A tryptophan on a short helix marks this site on the target, an FeS cluster biogenesis domain-containing protein. Acidic residues sit beside it, and a phenylalanine and a glycine-rich loop extend the surface. Facing them is a helical minibinder of 79 residues. None of these binders has been made or assayed, so every structure and outcome is a prediction.

Target sequence: MNIHVSKQAASFYKREMELPAGAILRLYVRVGGVGSGGFSVGIMREEELNNRYYIESGSLYFTVSEDDFWYLDGMTIDYDADLEMIVFQQPRFADLHHPLET

Starting binder: SPAVLRRQIEELRNSMRAMAVPQKEYYGLPGLDVDELVEELIEEFERENGGREITEEAFQEAMRRLFARVMEAYRAQRQ

Backbone model:
């Protein structure tokens, strides 16, 4: 299990979510609802490091539960300054939102 | 309507496979028959949903049950 979060992405989260240094963010699989049927990366703040896997980037901790490894393992989380948004890259899937299509 | 529900069931089946197949590959679960598990859970869902159109809550619960079954198999295999 290994993820990468760029310092630029970490800075974006810290700023946008108004996080202090040392804040903990969990990455997880969001299941799309009725009609969409896809998946996406969810992110939420946690008060404690409850998972064994975590990394530090830009004074933040990013953690992933073992239950989400199938989706998150190998993912890069970066910031595109031109688009002013977080971008996700997962080379293990042709389509991040629909892993079995194409 | 019956046509809408049939389409929603097919969408649920496809979503279940879209999670369970990559999970089976990632965790290495040769004893897990994804198609059999998905059909078992779809039948269970249809009994409990009673022919109603699928709500967001029911969809998410069905997906949570699939997820739980796959992870149960993973943890059992690790022993």
């Amino acid at each position: 299990m290994n993820i990468h979060v760029s310092k630029q992405a970490a800075s974006f989260y810290k700023r946008e979510m108004e996080l202090p240094a040392g804040a903990i963010l969990r990455l997880y699989v969001r299941v799309g609802g009725v009609g969409s049927g896809g998946f996406s990366v969810g992110i939420m703040r946690e008060e404690e490091l409850n998972n064994r896997y975590y990394i530090e980037s830009g004074s933040l901790y990013f953690t992933v539960s073992e239950d989400d490894f199938w989706y998150l393992d190998g993912m890069t989380i970066d910031y595109d300054a031109d688009l002013e948004m977080i971008v996700f890259q997962q080379p293990r899937f042709a389509d991040l939102h629909h892993p079995l299509e194409t | 309507s019956p046509a809408v529900l049939r389409r929603q069931i097919e969408e649920l089946r496809n979503s279940m496979r879209a999670m369970a197949v990559p999970q089976k590959e990632y965790y290495g679960l040769p004893g897990l028959d994804v198609d059999e598990l998905v059909e078992e859970l779809i039948e269970e869902f249809e009994r409990e949903n009673g022919g109603r159109e699928i709500t967001e809550e029911a969809f998410q619960e069905a997906m949570r049950r699939l997820f739980a079954r796959v992870m149960e198999a993973y943890r059992a295999q690790r022993q």

The binder's first helix runs from the target's Gly32–Gly38 loop, past Phe39, to Trp70. Its third helix reaches from the same loop to the target's Glu66 and Asp67. Each round puts one substitution into the reference, the best design so far, and only an improvement is carried forward.

In the first round, Arg17→Pro, engineered into the starting binder, greatly loosens predicted binding. The arginine only grazes the target's Leu100, yet the variant cannot be placed reliably on the target. Proline lacks the backbone NH that a helix needs, so it probably distorts the first helix, which supplies much of the interface.

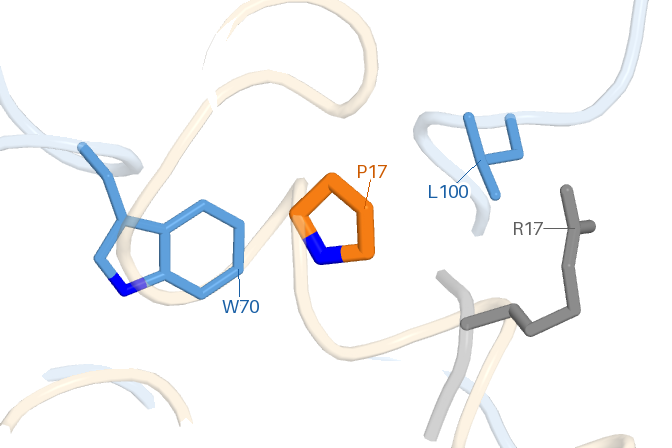
Arg17→Pro overlaid on the reference's pose, with the old side chain in gray, the new one in orange, and target Trp70 and Leu100 in blue. The close-ups each come from a single predicted structure, whose polar contacts are dashed; the text follows the consensus of the predictions, so the two can differ.

Carrying Gln23→Met, the binder is predicted to be stronger than the reference. Both side chains lie against the target's Trp70 from the first helix, so the partner is unchanged. The likely gain is chemical: a flexible, nonpolar thioether suits the indole ring better than an amide that must give up water to sit there. This variant becomes the reference.

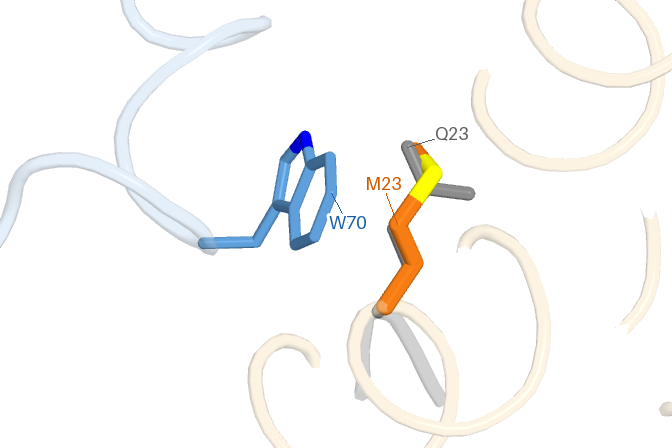
Gln23→Met beside target Trp70.

Benchmarked against that reference, Arg78→Lys ranks about equally for predicted binding. At the end of the third helix, either residue forms a salt bridge with the target's Glu66. The charge and the pairing both survive, and the reference keeps its arginine.

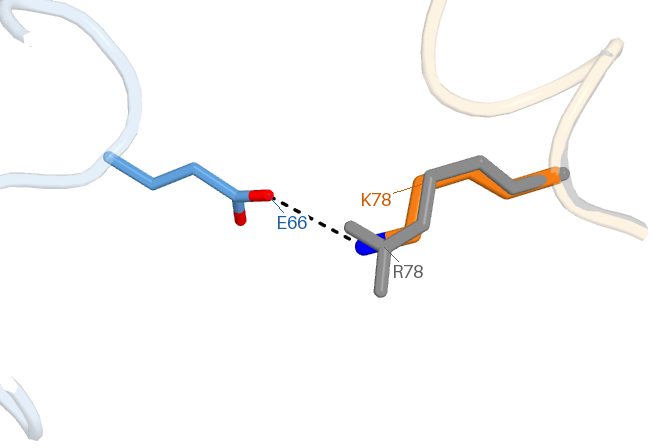
Arg78→Lys with target Glu66.

For Phe67→Tyr, we'd expect binding on par with the reference's. This third-helix ring still rests against the target's Asp67, and as tyrosine it also reaches Trp70 and hydrogen-bonds to it. Meanwhile the binder's Met63 loses contact with target Phe39. The changes may offset each other, or the new bond may merely replace one to water. The substitution is not kept.

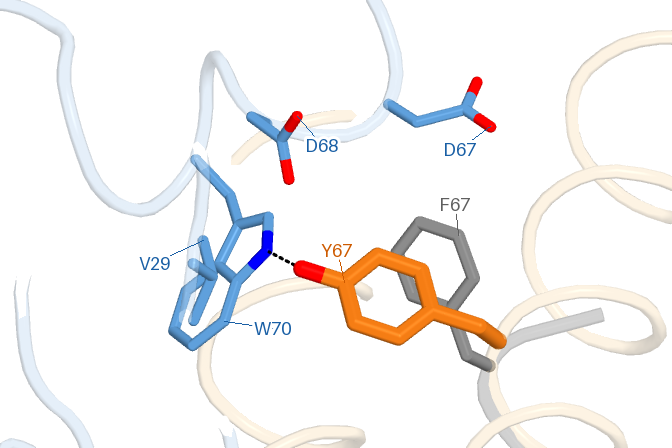
Phe67→Tyr among target Val29, Asp67, Asp68 and Trp70.

With Met23→Phe, the binder is predicted to hold the target far less avidly. Phenylalanine still meets the target's Trp70, but the binder's Tyr27, one turn along, loses both its contact with that tryptophan and its hydrogen bond to the backbone of target Asp67. The rigid ring seems to crowd its neighbour. Taken with glutamine and methionine, this suggests that position 23 needs to be pliable as well as nonpolar.

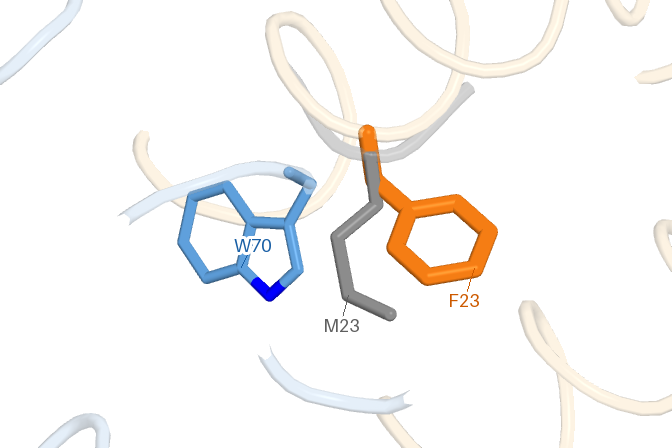
Met23→Phe next to target Trp70.

Introduced into the reference, Tyr26→Asn sharply weakens predicted binding. This first-helix tyrosine nestles among the target's Phe69, Trp70, Asp73 and Arg92, and hydrogen-bonds to Asp73. The variant gives no trustworthy complex, so its contacts cannot be read, but asparagine is presumably too short and polar to fill the space the ring leaves.

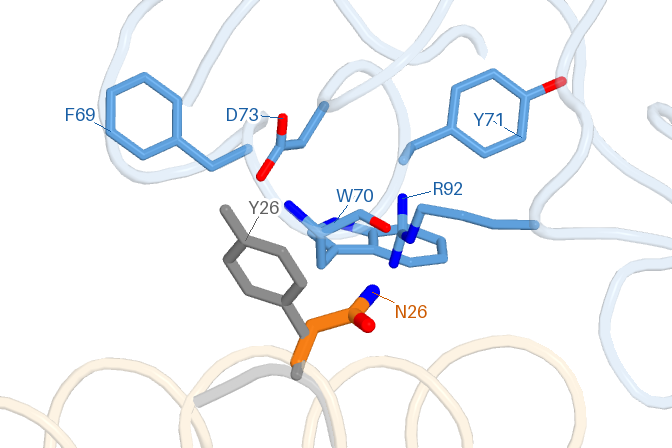
Tyr26→Asn overlaid on the reference's pose, with target Phe69, Trp70, Asp73 and Arg92.

Carrying Glu11→Gln, the binder is expected to be no different from the reference. In this comparison, both versions of the first-helix residue just brush the target's Val34 and Gly35. Neither loop residue offers a charged partner, which may be why neutralizing the acid matters so little. Glu11 stays.

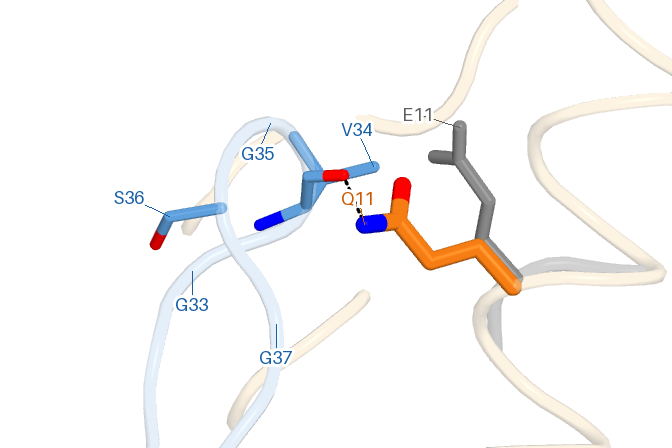
Glu11→Gln along the target loop from Gly33 to Gly37.

Set against the reference, Met19→Tyr ranks far lower for predicted binding. Methionine reaches from the first helix to the target's Phe39 and Trp70; tyrosine keeps both and adds Val31. Elsewhere, binder Pro22 gains target Leu100, while binder Gln8 and Met63 lose target Val34 and Phe39, respectively. Those exchanges hardly explain so large a drop. My guess is that a stiff ring with a hydroxyl fits poorly in a nonpolar space to which methionine can adapt.

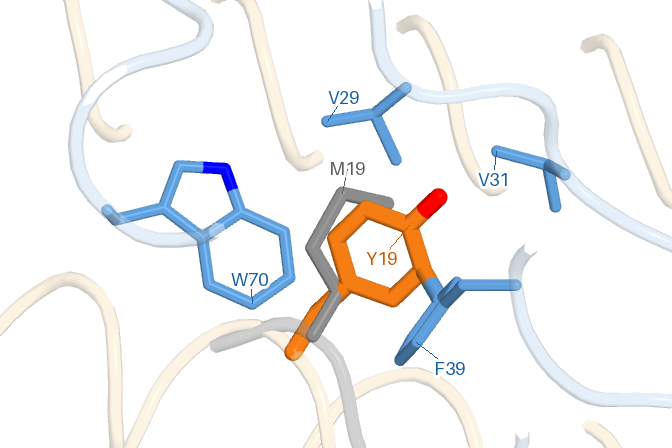
Met19→Tyr amid target Val29, Val31, Phe39 and Trp70.

For Arg78→Leu, we'd expect binding to match the reference's. The salt bridge to the target's Glu66 disappears, and leucine finds no lasting partner. Since arginine, lysine and leucine all fare alike, that bridge probably contributes little, as is common for ion pairs near an exposed helix end. The reference is unchanged.

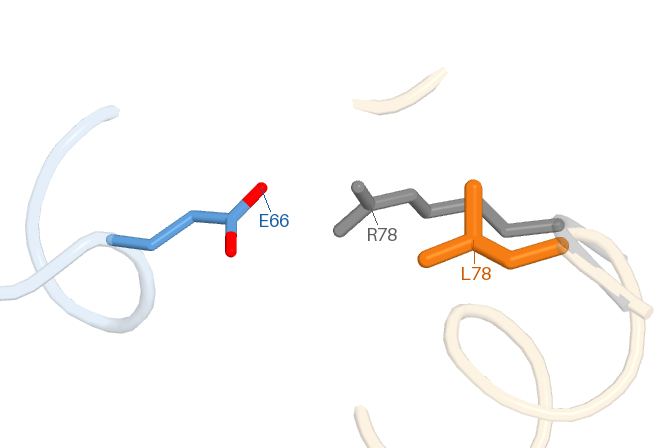
Arg78→Leu shown with target Glu66.

With Phe59→Ile, the modelled binder may well bind less avidly. From the third helix, phenylalanine covers the target's Gly33 and Val34. Isoleucine holds only Val34, and the binder's Glu56 loses its hydrogen bond to that valine's backbone. Glycine leaves the main chain accessible, and a flat ring plausibly lies across it better than a short, branched side chain can.

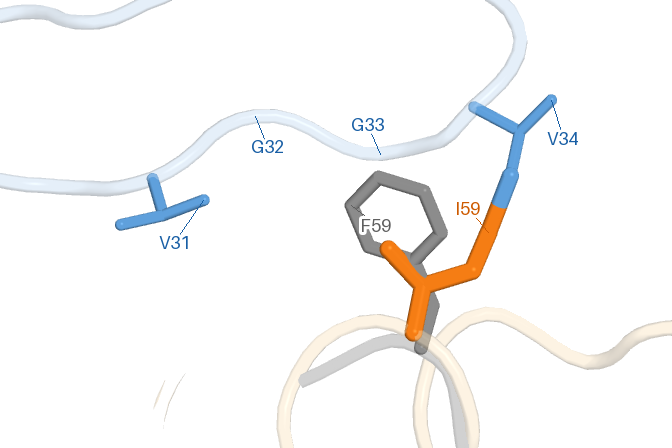
Phe59→Ile facing target Val31, Gly32, Gly33 and Val34.

Built into the reference, Tyr26→Trp loosens predicted binding. Tryptophan retains the target's Phe69, Trp70 and Asp73, including a hydrogen bond to the aspartate, but gives up Arg92. On the third helix, binder Met71 and Tyr74 no longer sit snugly against target Asp67 and Glu66. The penalty is milder than with asparagine, suggesting that an aromatic ring does much of the job here, although the larger one shifts the surrounding fit.

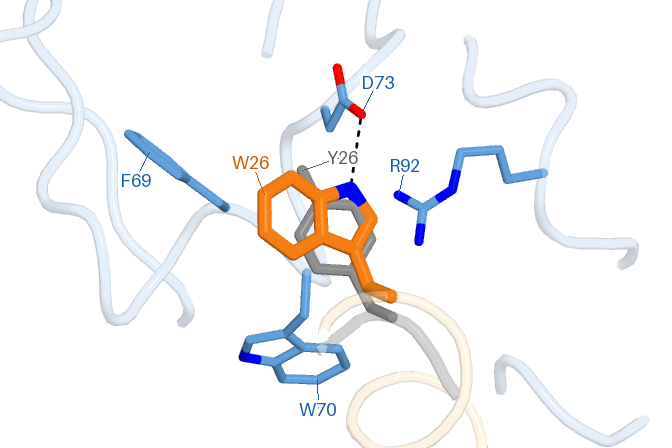
Tyr26→Trp with target Phe69, Trp70, Asp73 and Arg92.

Carrying Tyr27→Lys, the binder is predicted to be weaker than the reference. The tyrosine leans on the target's Trp70 and hydrogen-bonds to the backbone of Glu66, Asp67 and Trp70, whereas lysine scarcely reaches Glu66. Binder Met71 also parts from target Asp67, and binder Tyr74 from Glu66. A positive charge looks attractive near these acids, but apparently cannot replace a ring and a well-placed hydroxyl.

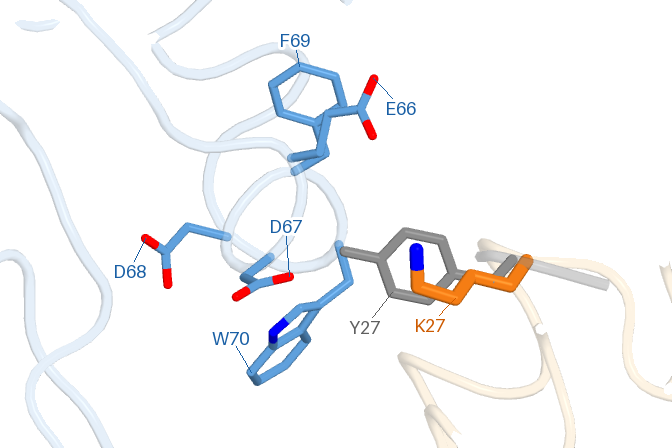
Tyr27→Lys beside the target helix from Glu66 to Trp70.

Compared with the reference, Pro22→Met ranks about level for predicted binding. Proline, in the first helix, contacts the target's Trp70; methionine extends this to Phe93, Pro99 and Leu100, and binder Ala18 also picks up Leu100. In exchange, binder Tyr27 loses its bond to the backbone of target Asp67, and binder Met63 leaves target Phe39. The gains and losses may cancel, and proline is retained.

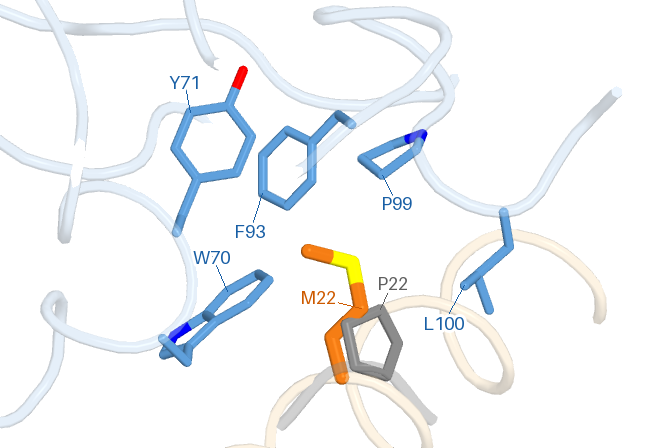
Pro22→Met among target Trp70, Phe93, Pro99 and Leu100.

For Ala18→Met, expected binding is much the same as the reference's. The longer side chain keeps this first-helix position in touch with the target's Phe39 and adds His98 and Pro99. As at position 22, reaching toward the target's C-terminal loop brings no net benefit, perhaps because ordering a flexible side chain there costs as much as it returns. Ala18 stays.

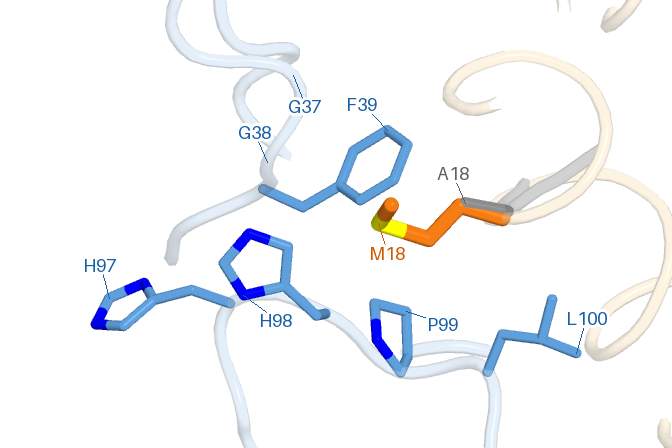
Ala18→Met with target Phe39, His98, Pro99 and their neighbours.

With Ser15→Gln, the binder is predicted to grip the target more avidly. Serine, on the first helix, only skims the target's Gly37 and Phe39. Glutamine settles against Gly37, Gly38 and Phe39 and hydrogen-bonds to the backbone of Gly32 and Gly38. Its longer reach probably lets the amide tie both ends of the loop together, outweighing the lost contacts of binder Gln8 with target Val34 and binder Met63 with target Phe39. Gln15 joins Met23 in the new reference.

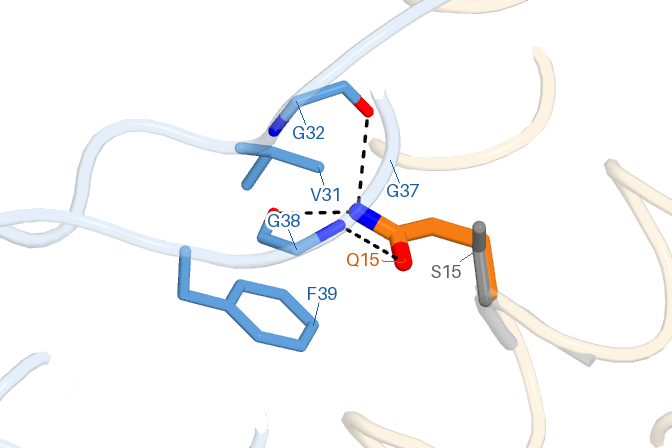
Ser15→Gln with target Val31, Gly32, Gly37, Gly38 and Phe39.

Engineered into this reference, Arg17→Ile preserves predicted binding. Like arginine, isoleucine makes only glancing contact with the target's Leu100. That supports the earlier reading of proline at this position: the damage likely comes from the backbone, since the arginine side chain appears dispensable. With nothing gained, Arg17 remains.

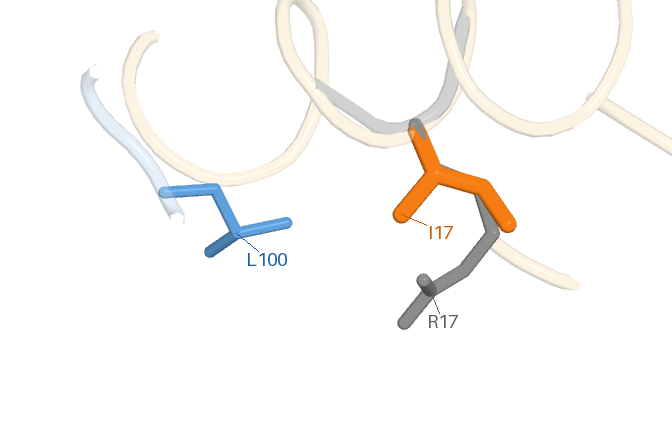
Arg17→Ile near target Leu100.

Carrying Phe59→Lys, the binder is expected to be far weaker than the reference. Lysine keeps the target's Val34 and loses Gly33, as isoleucine does. In addition, binder Gln15 loses its hydrogen bond to target Gly38 and its close fit against Gly38 and Phe39. Both replacements point to a need for the flat ring, and a charge beside this uncharged loop may add a further cost.

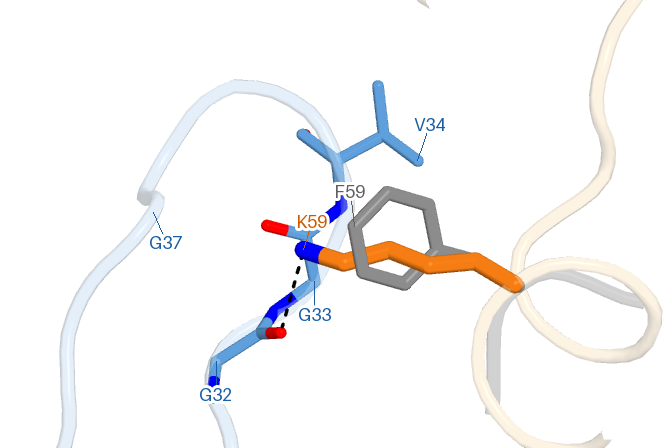
Phe59→Lys facing target Gly32, Gly33, Val34 and Gly37.

Benchmarked against the reference, Phe67→Arg ranks higher for predicted binding. A ring lying against the target's Asp67 gives way to a salt bridge with Asp68. Nearby, binder Tyr27 bonds to the backbone of target Trp70, binder Met71 meets target Glu66, and binder Arg75 pairs with target Asp67, though binder Gln15 sits less closely on target Gly38. A cation seems to suit this acidic patch better than either phenylalanine or tyrosine, and the substitution is kept.

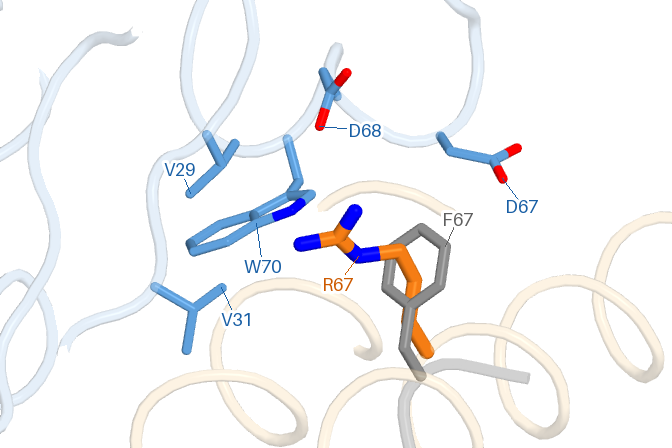
Phe67→Arg among target Val29, Val31, Asp67, Asp68 and Trp70.

The best design of the series combines Ser15→Gln, Gln23→Met and Phe67→Arg. It ranks far above the start for predicted binding, and its interface is modelled with confidence.

Final binder: SPAVLRRQIEELRNQMRAMAVPMKEYYGLPGLDVDELVEELIEEFERENGGREITEEAFQEAMRRLRARVMEAYRAQRQ

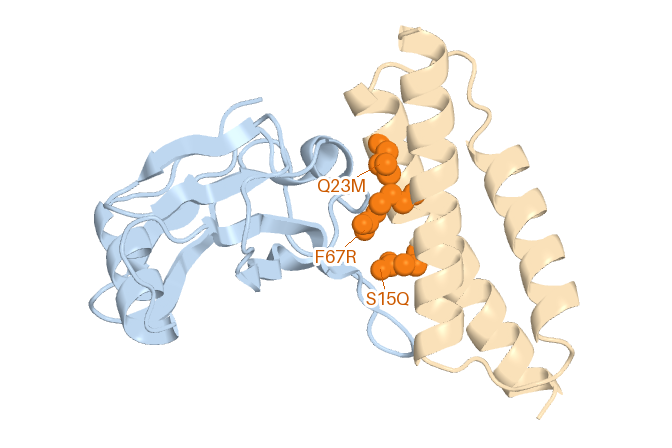
The whole final complex, with the target in pale blue, the binder in pale orange, and binder Gln15, Met23 and Arg67 as orange spheres.

The predictions favor a binder that surrounds the target's Trp70 with flexible nonpolar side chains at positions 19 and 23 and tyrosines at 26 and 27, where the rings supply surface and the hydroxyls can bond to target Asp73 and the nearby backbone. At the glycine-rich loop, they favor side chains that engage the target's main chain: a flat phenylalanine at binder position 59 and a glutamine at 15. Opposite the target's Asp68 they favor arginine at binder position 67, whereas charge at 11, 17 or 78 appears optional, and added bulk at 18 or 22 earns nothing.

On the binder, they argue against aromatic rings in place of Met19 or Met23, proline at 17, a smaller or larger residue for Tyr26, lysine for Tyr27, and loss of the ring at 59. Extra contacts alone are a poor guide on this surface, so check whether a new side chain matches the local chemistry and leaves its neighbours seated.